Target, thymidylate synthase from Sphingomonas: MARADLDTPVRRSTSAATAEIDGQLVALDINKGVCYGLNEVGTRIWGLIDAPMSARAISAILVDEYDVDQATAEEQTLDLILELLAAELAISA

Starting binder, a nanobody: QLQLVESGGGLVQAGGSMRLSCAASRNIADLITGWHRQAPGKQRELVAKIARGDTYYADSVKGRFTISRDNTKNTVYLQMNSLKVEDTAVYYCAAKEMFSGPYYWGQGTQVTVSS

The two are predicted to dock like this:
Amino acid sequence: MARADLDTPVRRSTSAATAEIDGQLVALDINKGVCYGLNEVGTRIWGLIDAPMSARAISAILVDEYDVDQATAEEQTLDLILELLAAELAISA
Amino acid sequence: QLQLVESGGGLVQAGGSMRLSCAASRNIADLITGWHRQAPGKQRELVAKIARGDTYYADSVKGRFTISRDNTKNTVYLQMNSLKVEDTAVYYCAAKEMFSGPYYWGQGTQVTVSS
Repeated sequence: MARADLDTPVRRSTSAATAEIDGQLVALDINKGVCYGLNEVGTRIWGLIDAPMSARAISAILVDEYDVDQATAEEQTLDLILELLAAELAISA
Repeated sequence: QLQLVESGGGLVQAGGSMRLSCAASRNIADLITGWHRQAPGKQRELVAKIARGDTYYADSVKGRFTISRDNTKNTVYLQMNSLKVEDTAVYYCAAKEMFSGPYYWGQGTQVTVSS
């Protein structure tokens, strides 16, 4: 059982597979055999975790790039990180 | 469609414990489920989430609250220990499909912590 938090870095799983289809990034959930489309913010976060990065650091970047308040950026980033961890597309670094 | 019904709220003294339950109308094993709360005059805030055993807790509740679920009963739990007056709020169960879909919300259950 993993616990997500604002300060523990996460990175892409080395076994995660993605593709671009019609301009949208699509990630494979190996356990369910299904693909998920990432929205624009999700695609940005996916790019950022090519190397280890904490949710706090990611949120600061999103605040700067998307004119969104810090609390909103943190909640949305944590949601996506939890989803990526649960689908084994990301791991704690 | 997903219906969520909270139960287990009530009055408790500071330092006490309480367990909230959230019964779902369908299987929740592949959903993100969690709890939010809203104190009077404040914005709703995230308390905890769980997806396939991975968890998140707000800093204000870490070490005191535990989220869990029983997939055989389609039920999400929030165990609240060492309760403080500032934990007084309406607690809402929430759930969504991973990566998509809207959040579904329960009607809320009141938790009141007295000194």

The site centres on a target helix running through Glu75 to Ala87, where acidic Glu75, Asp79 and Glu83 lie among leucines and alanines. Beside it are the target's N-terminal loop and a patch containing Asp29, Lys32, Tyr36 and Leu38. Residues are numbered sequentially along each chain, without an antibody numbering scheme.

Every structure and outcome here is a prediction, with no binding measurement behind it. Each variant makes one substitution in the running best, initially the starting nanobody, and is compared with it.

Problem: In the binder's CDR2, Tyr56 rests against target Ala4, Asp5 and Leu78. What does arginine in place of Tyr56 do?

Solution: The variant scores far below the start and is set aside. It yields no reliable pose, so its contacts are unknown. A flexible, charged chain may be a poor replacement for a ring on this partly nonpolar surface.

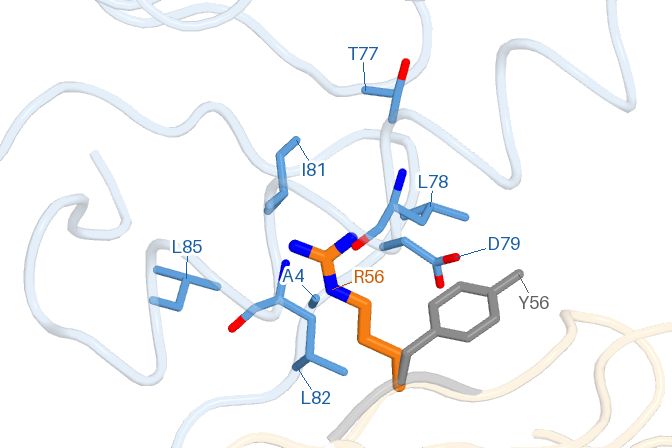
Arginine (orange) in place of Tyr56 (gray), overlaid on the earlier pose, with target residues including Ala4, Leu78 and Leu82 in blue. Throughout, dashed lines are the polar contacts of just the one model drawn; the text counts only contacts that most of the models share.

Problem: How does proline in place of Tyr56 fare at the same patch of target Ala4, Asp5 and Leu78?

Solution: It comes out far behind in the prediction, and the start remains the running best. No dependable pose emerges. Proline lacks the ring's reach and may also distort the backbone.

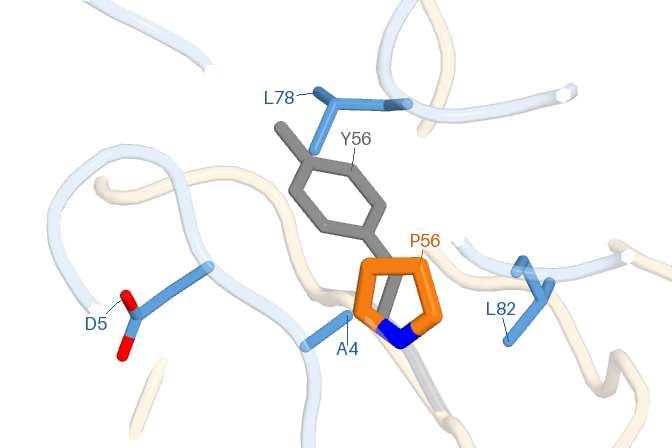
Proline in place of Tyr56, overlaid on the earlier pose near target Ala4, Asp5 and Leu78.

Problem: Ile32 of CDR1 lies against target Glu83. What follows from tyrosine in place of Ile32?

Solution: This variant underperforms badly in silico and is dropped. Its placement on the target is uncertain, though one possibility is that the ring needs more room than the helix leaves.

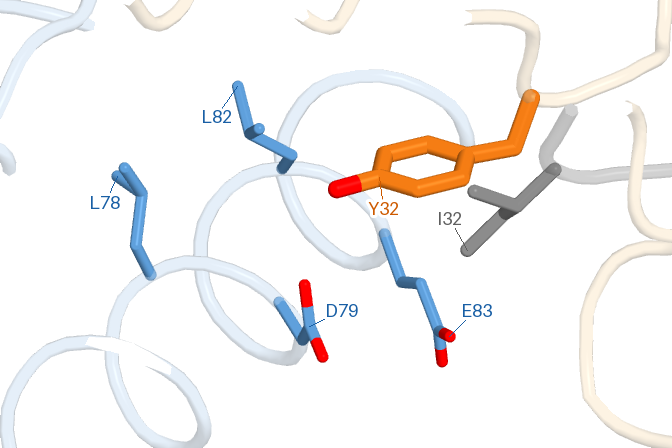
Tyrosine in place of Ile32, beside target Asp79, Leu82 and Glu83.

Problem: Asp54 of CDR2 touches target Leu85 and hydrogen-bonds to the backbone of target Ala86. How does valine in place of Asp54 compare?

Solution: It comes out ahead in the prediction and becomes the running best. Valine gives up the hydrogen bond but contacts target Leu82 as well as Leu85. Binder Ile50 and Thr55 now meet target Met1, and binder Gly53 forms a backbone hydrogen bond with target Ala2. The leucines probably suit a nonpolar neighbour better than a carboxylate.

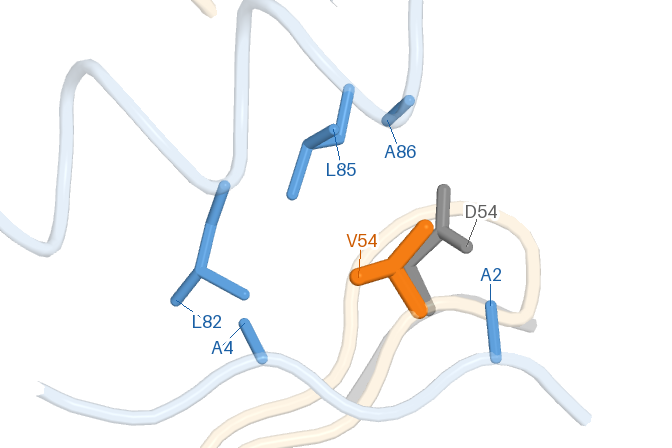
Valine in place of Asp54, near target Leu82, Leu85 and Ala86.

Problem: Asp30 of CDR1 forms a salt bridge with target Lys32. What is the effect of glutamate in place of Asp30?

Solution: The two score about level, so Asp30 stays. Glutamate touches the lysine without bridging to it, and binder Thr55 loses a hydrogen bond to the backbone of target Ala2. The salt bridge may therefore contribute little.

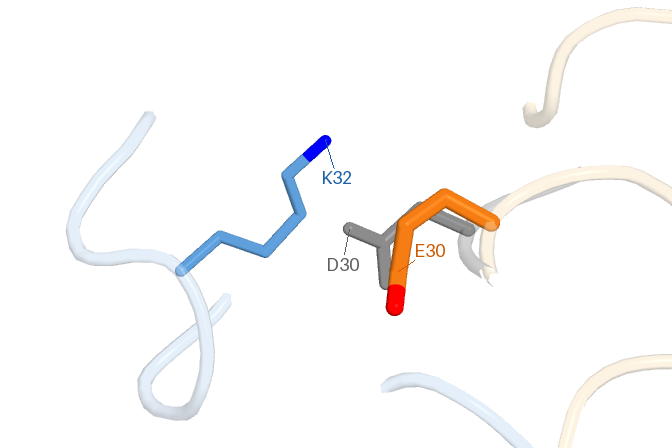
Glutamate in place of Asp30, next to target Lys32.

Problem: In the running best, Ile32 contacts target Asp79 and Leu82. What happens with valine in place of Ile32?

Solution: Predicted binding is essentially unchanged, and isoleucine is retained. Valine meets target Glu83 instead, while contacts shift elsewhere: binder Ile50 leaves target Met1, for example, and binder Phe99 reaches target Leu89. Either compact, branched side chain seems to fit.

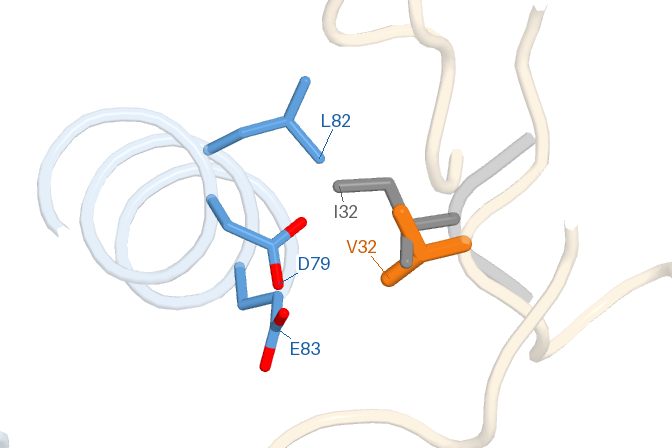
Valine in place of Ile32, facing target Asp79, Leu82 and Glu83.

Problem: Lys96 of CDR3 makes a salt bridge with target Glu83. Where does asparagine in place of Lys96 rank?

Solution: It scores below the running best and is not kept. The shorter, neutral side chain only grazes that glutamate, and binder Tyr103 loses its hydrogen bond to target Asp79. This acidic face likely favors a positive charge.

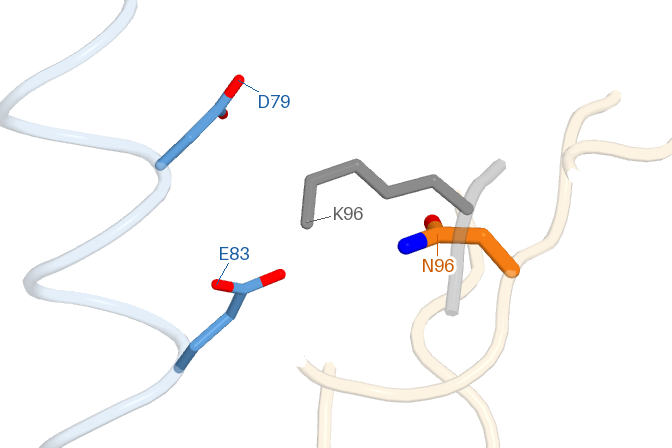
Asparagine in place of Lys96, with target Asp79 and Glu83.

Problem: Gly53 of CDR2 shares a backbone hydrogen bond with target Ala2. What does isoleucine in place of Gly53 bring?

Solution: The variant is expected to be a weaker binder, so glycine stays. The backbone bond survives and isoleucine adds contact with target Glu88, which leaves the decline unexplained. Branching close to the backbone might strain the loop.

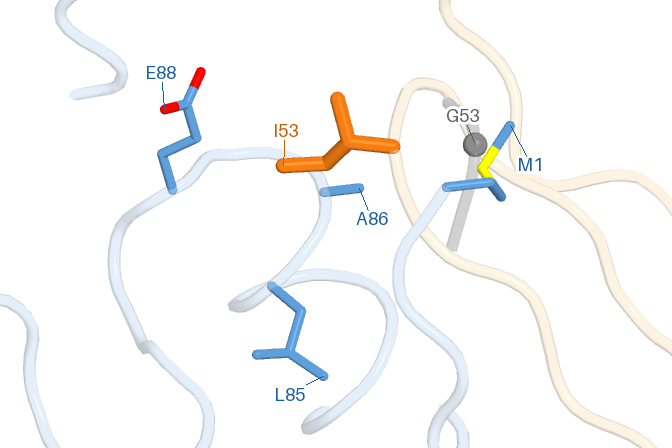
Isoleucine in place of Gly53, near target Met1, Ala86 and Glu88.

Problem: What comes of histidine in place of Lys96, the salt-bridge partner of target Glu83?

Solution: Histidine underperforms in silico, and lysine remains. The ring hardly reaches the glutamate, and the losses elsewhere include binder Lys49's contact with target Leu82. Being shorter and mostly uncharged at neutral pH, histidine probably shares asparagine's limitations.

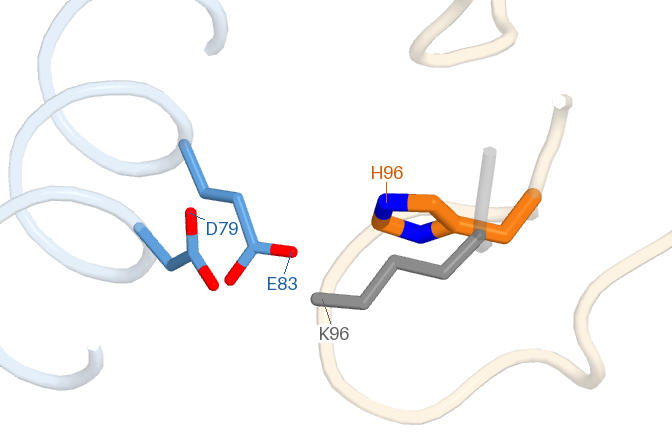
Histidine in place of Lys96, opposite target Asp79 and Glu83.

Problem: Binder Val54 sits against target Leu82 and Leu85. How does tyrosine in place of Val54 perform?

Solution: The prediction is roughly a tie, and valine is kept. Tyrosine contacts target Ala2, Leu85 and Ala86, while binder Thr55 loses a hydrogen bond to the backbone of target Ala2. The position appears to accept uncharged packing groups of quite different sizes.

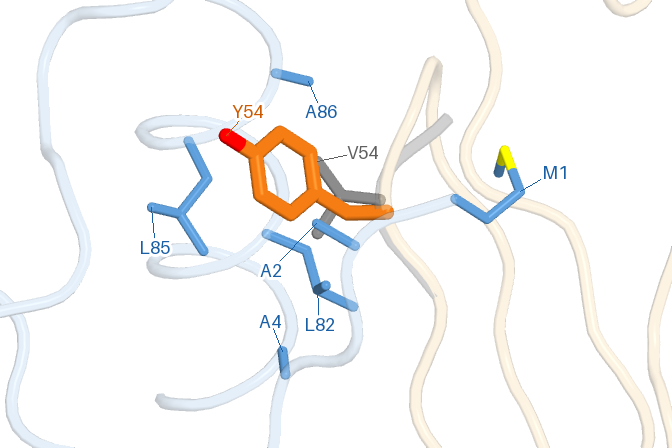
Tyrosine in place of Val54, among target Ala2, Leu82, Leu85 and Ala86.

Problem: Binder Gly53 meets the target through its backbone bond to Ala2. What results from aspartate in place of Gly53?

Solution: This variant scores above the running best and replaces it. Aspartate makes the same bond and nothing new, so contacts do not account for the gain. It may steady the loop in a shape that isoleucine adopts less easily.

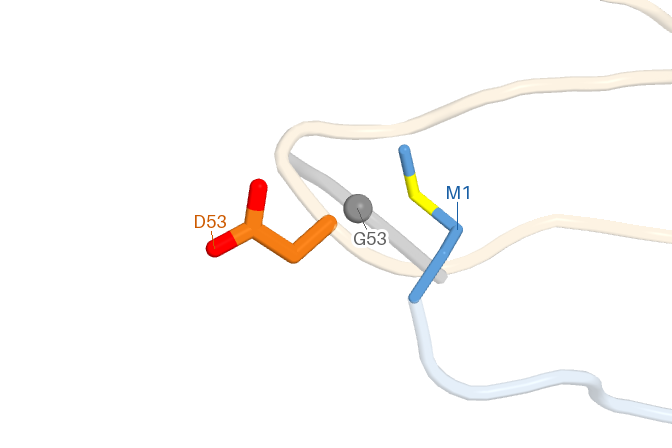
Aspartate in place of Gly53, beside target Met1.

Problem: Arg52 of CDR2 forms a salt bridge with target Asp29, touches target Lys32 and Ala86, and hydrogen-bonds to the target's Tyr36 and Ala86 backbone. What does leucine in place of Arg52 do?

Solution: It comes out behind in the prediction and is discarded. Leucine keeps only the contact with target Ala86, and binder Ile50 parts from target Met1. The likely cost is the polar network, which a hydrocarbon cannot supply.

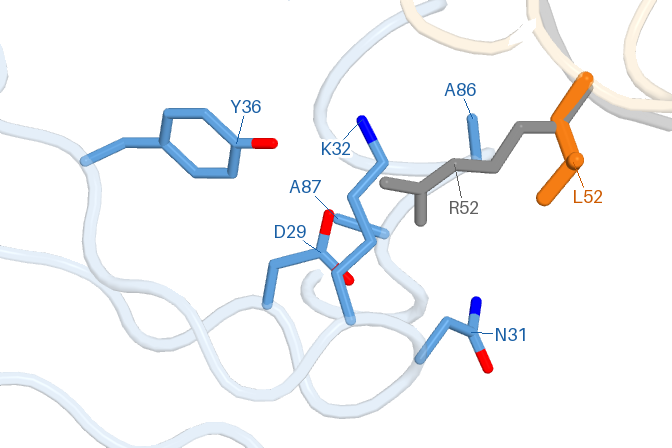
Leucine in place of Arg52, with target Asp29, Lys32, Tyr36 and Ala86.

Problem: Given those same links to target Asp29, Lys32, Tyr36 and Ala86, how does tyrosine in place of Arg52 fare?

Solution: Weaker binding is expected, so arginine stays. Tyrosine touches only target Ala86, although binder Tyr56 gains contact with target Ala4. A single hydroxyl apparently cannot replace arginine's charge and multiple hydrogen-bond donors.

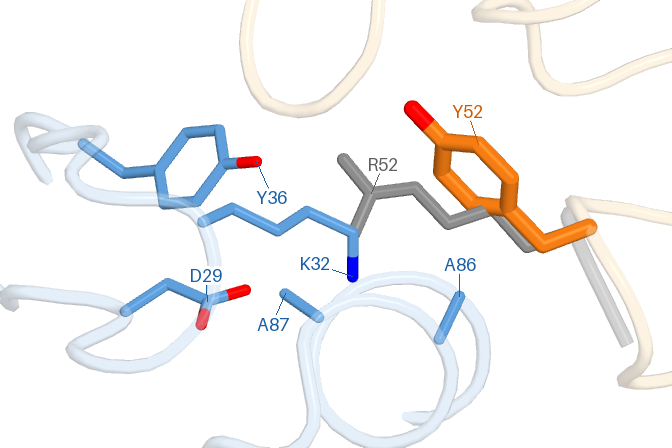
Tyrosine in place of Arg52, near target Asp29, Tyr36 and Ala86.

Problem: Ala51 of CDR2 touches target Leu82. What is the outcome with valine in place of Ala51?

Solution: The variant outperforms the running best in silico and is carried forward. Valine reaches both Leu82 and Ala86 on the target, while binder Val54 loses touch with that leucine. The two extra methyl groups plausibly fill a nonpolar gap beside the helix.

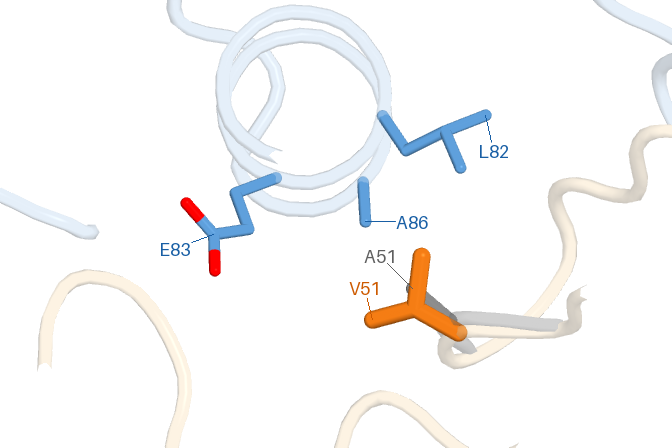
Valine in place of Ala51, against target Leu82, Glu83 and Ala86.

Problem: Binder Asp53 holds the backbone bond to target Ala2. How does methionine in place of Asp53 compare?

Solution: It scores about the same, leaving aspartate in the running best. Methionine preserves the bond and adds contact with target Met1. The tie suggests that aspartate's advantage over glycine does not require a negative charge.

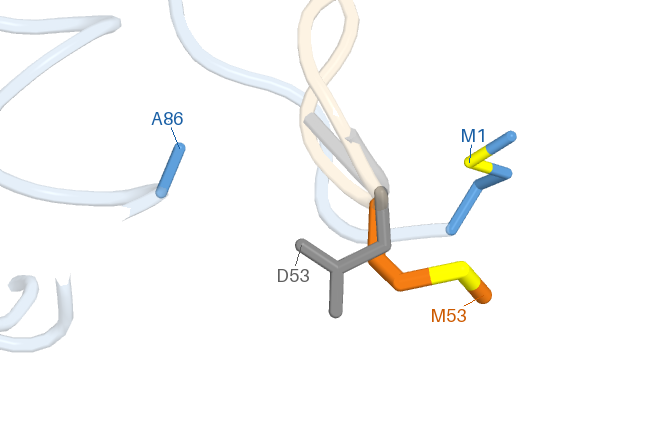
Methionine in place of Asp53, with target Met1 and Ala86.

Problem: With Val51 now beside it, binder Arg52 still engages target Asp29, Lys32, Tyr36 and Ala86. What does leucine in place of Arg52 do in this setting?

Solution: Leucine again scores below arginine and is not adopted. Only the contact with target Ala86 remains, suggesting that the polar network matters with either neighbour.

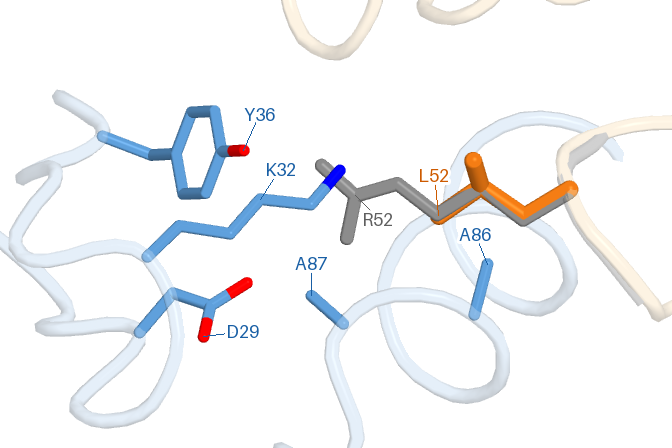
Leucine in place of Arg52 in the Val51 design, near target Asp29, Tyr36 and Ala86.

Problem: Phe99 of CDR3 nestles among target Tyr36, Leu38, Leu80, Glu83, Leu84 and Ala87, and its backbone hydrogen-bonds to that glutamate. What follows from leucine in place of Phe99?

Solution: The variant is expected to be a much weaker binder, and phenylalanine stays. Leucine keeps the hydrogen bond but no longer reaches target Leu38, Leu84 or Ala87. Although hydrophobic, it is probably too small to fill the pocket, and a new contact between binder Met98 and target Tyr36 does not appear to compensate.

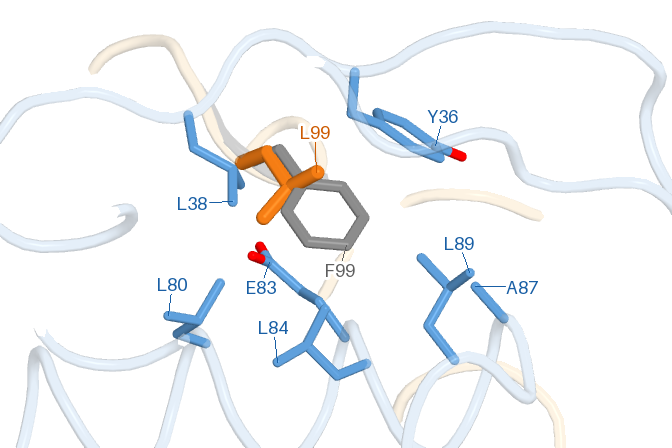
Leucine in place of Phe99, among target Tyr36, Leu38, Leu80, Leu84 and Ala87.

Problem: Binder Ile32 now rests against target Asp79. Where does lysine in place of Ile32 rank?

Solution: It falls far behind in the prediction and is set aside. Lysine forms salt bridges with target Asp79 and Glu83, but target Glu75 loses both its hydrogen bond with binder framework residue His36 and its salt bridge with binder Lys49. Fitting a long, charged chain here may disturb more than the new pairs repay.

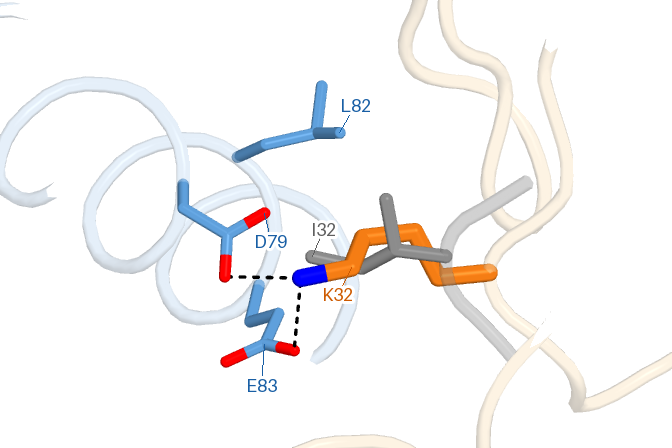
Lysine in place of Ile32, beside target Asp79, Leu82 and Glu83.

The overall best design scores far above the start and carries valine in place of Ala51, aspartate in place of Gly53 and valine in place of Asp54.

Its sequence: QLQLVESGGGLVQAGGSMRLSCAASRNIADLITGWHRQAPGKQRELVAKIVRDVTYYADSVKGRFTISRDNTKNTVYLQMNSLKVEDTAVYYCAAKEMFSGPYYWGQGTQVTVSS

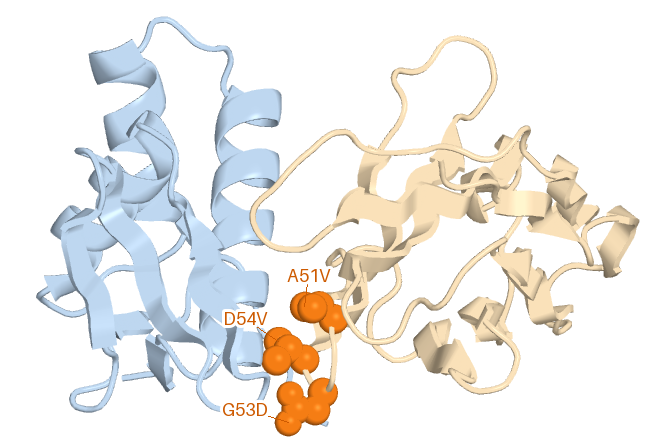
The final complex, with the target pale blue, the binder pale orange and the substituted Val51, Asp53 and Val54 as orange spheres.

Against this target, the predictions favor aromatic rings at two binder positions: Phe99 in the pocket between helix and strand, and Tyr56 against target Leu78 and Leu82. They also favor long, positive side chains, with binder Arg52 reaching target Asp29 and binder Lys96 reaching target Glu83. Along the helix's nonpolar stretch, valine suits binder position 51, and valine or tyrosine suits 54. Binder position 53 bonds through its backbone and does best with aspartate or methionine, while 30 accepts either acidic residue.

The predictions disfavor arginine or proline at binder position 56, leucine at 99, isoleucine at 53 and uncharged replacements at 52 or 96. At position 32 they prefer compact isoleucine or valine to tyrosine or lysine, even though lysine gains salt bridges there.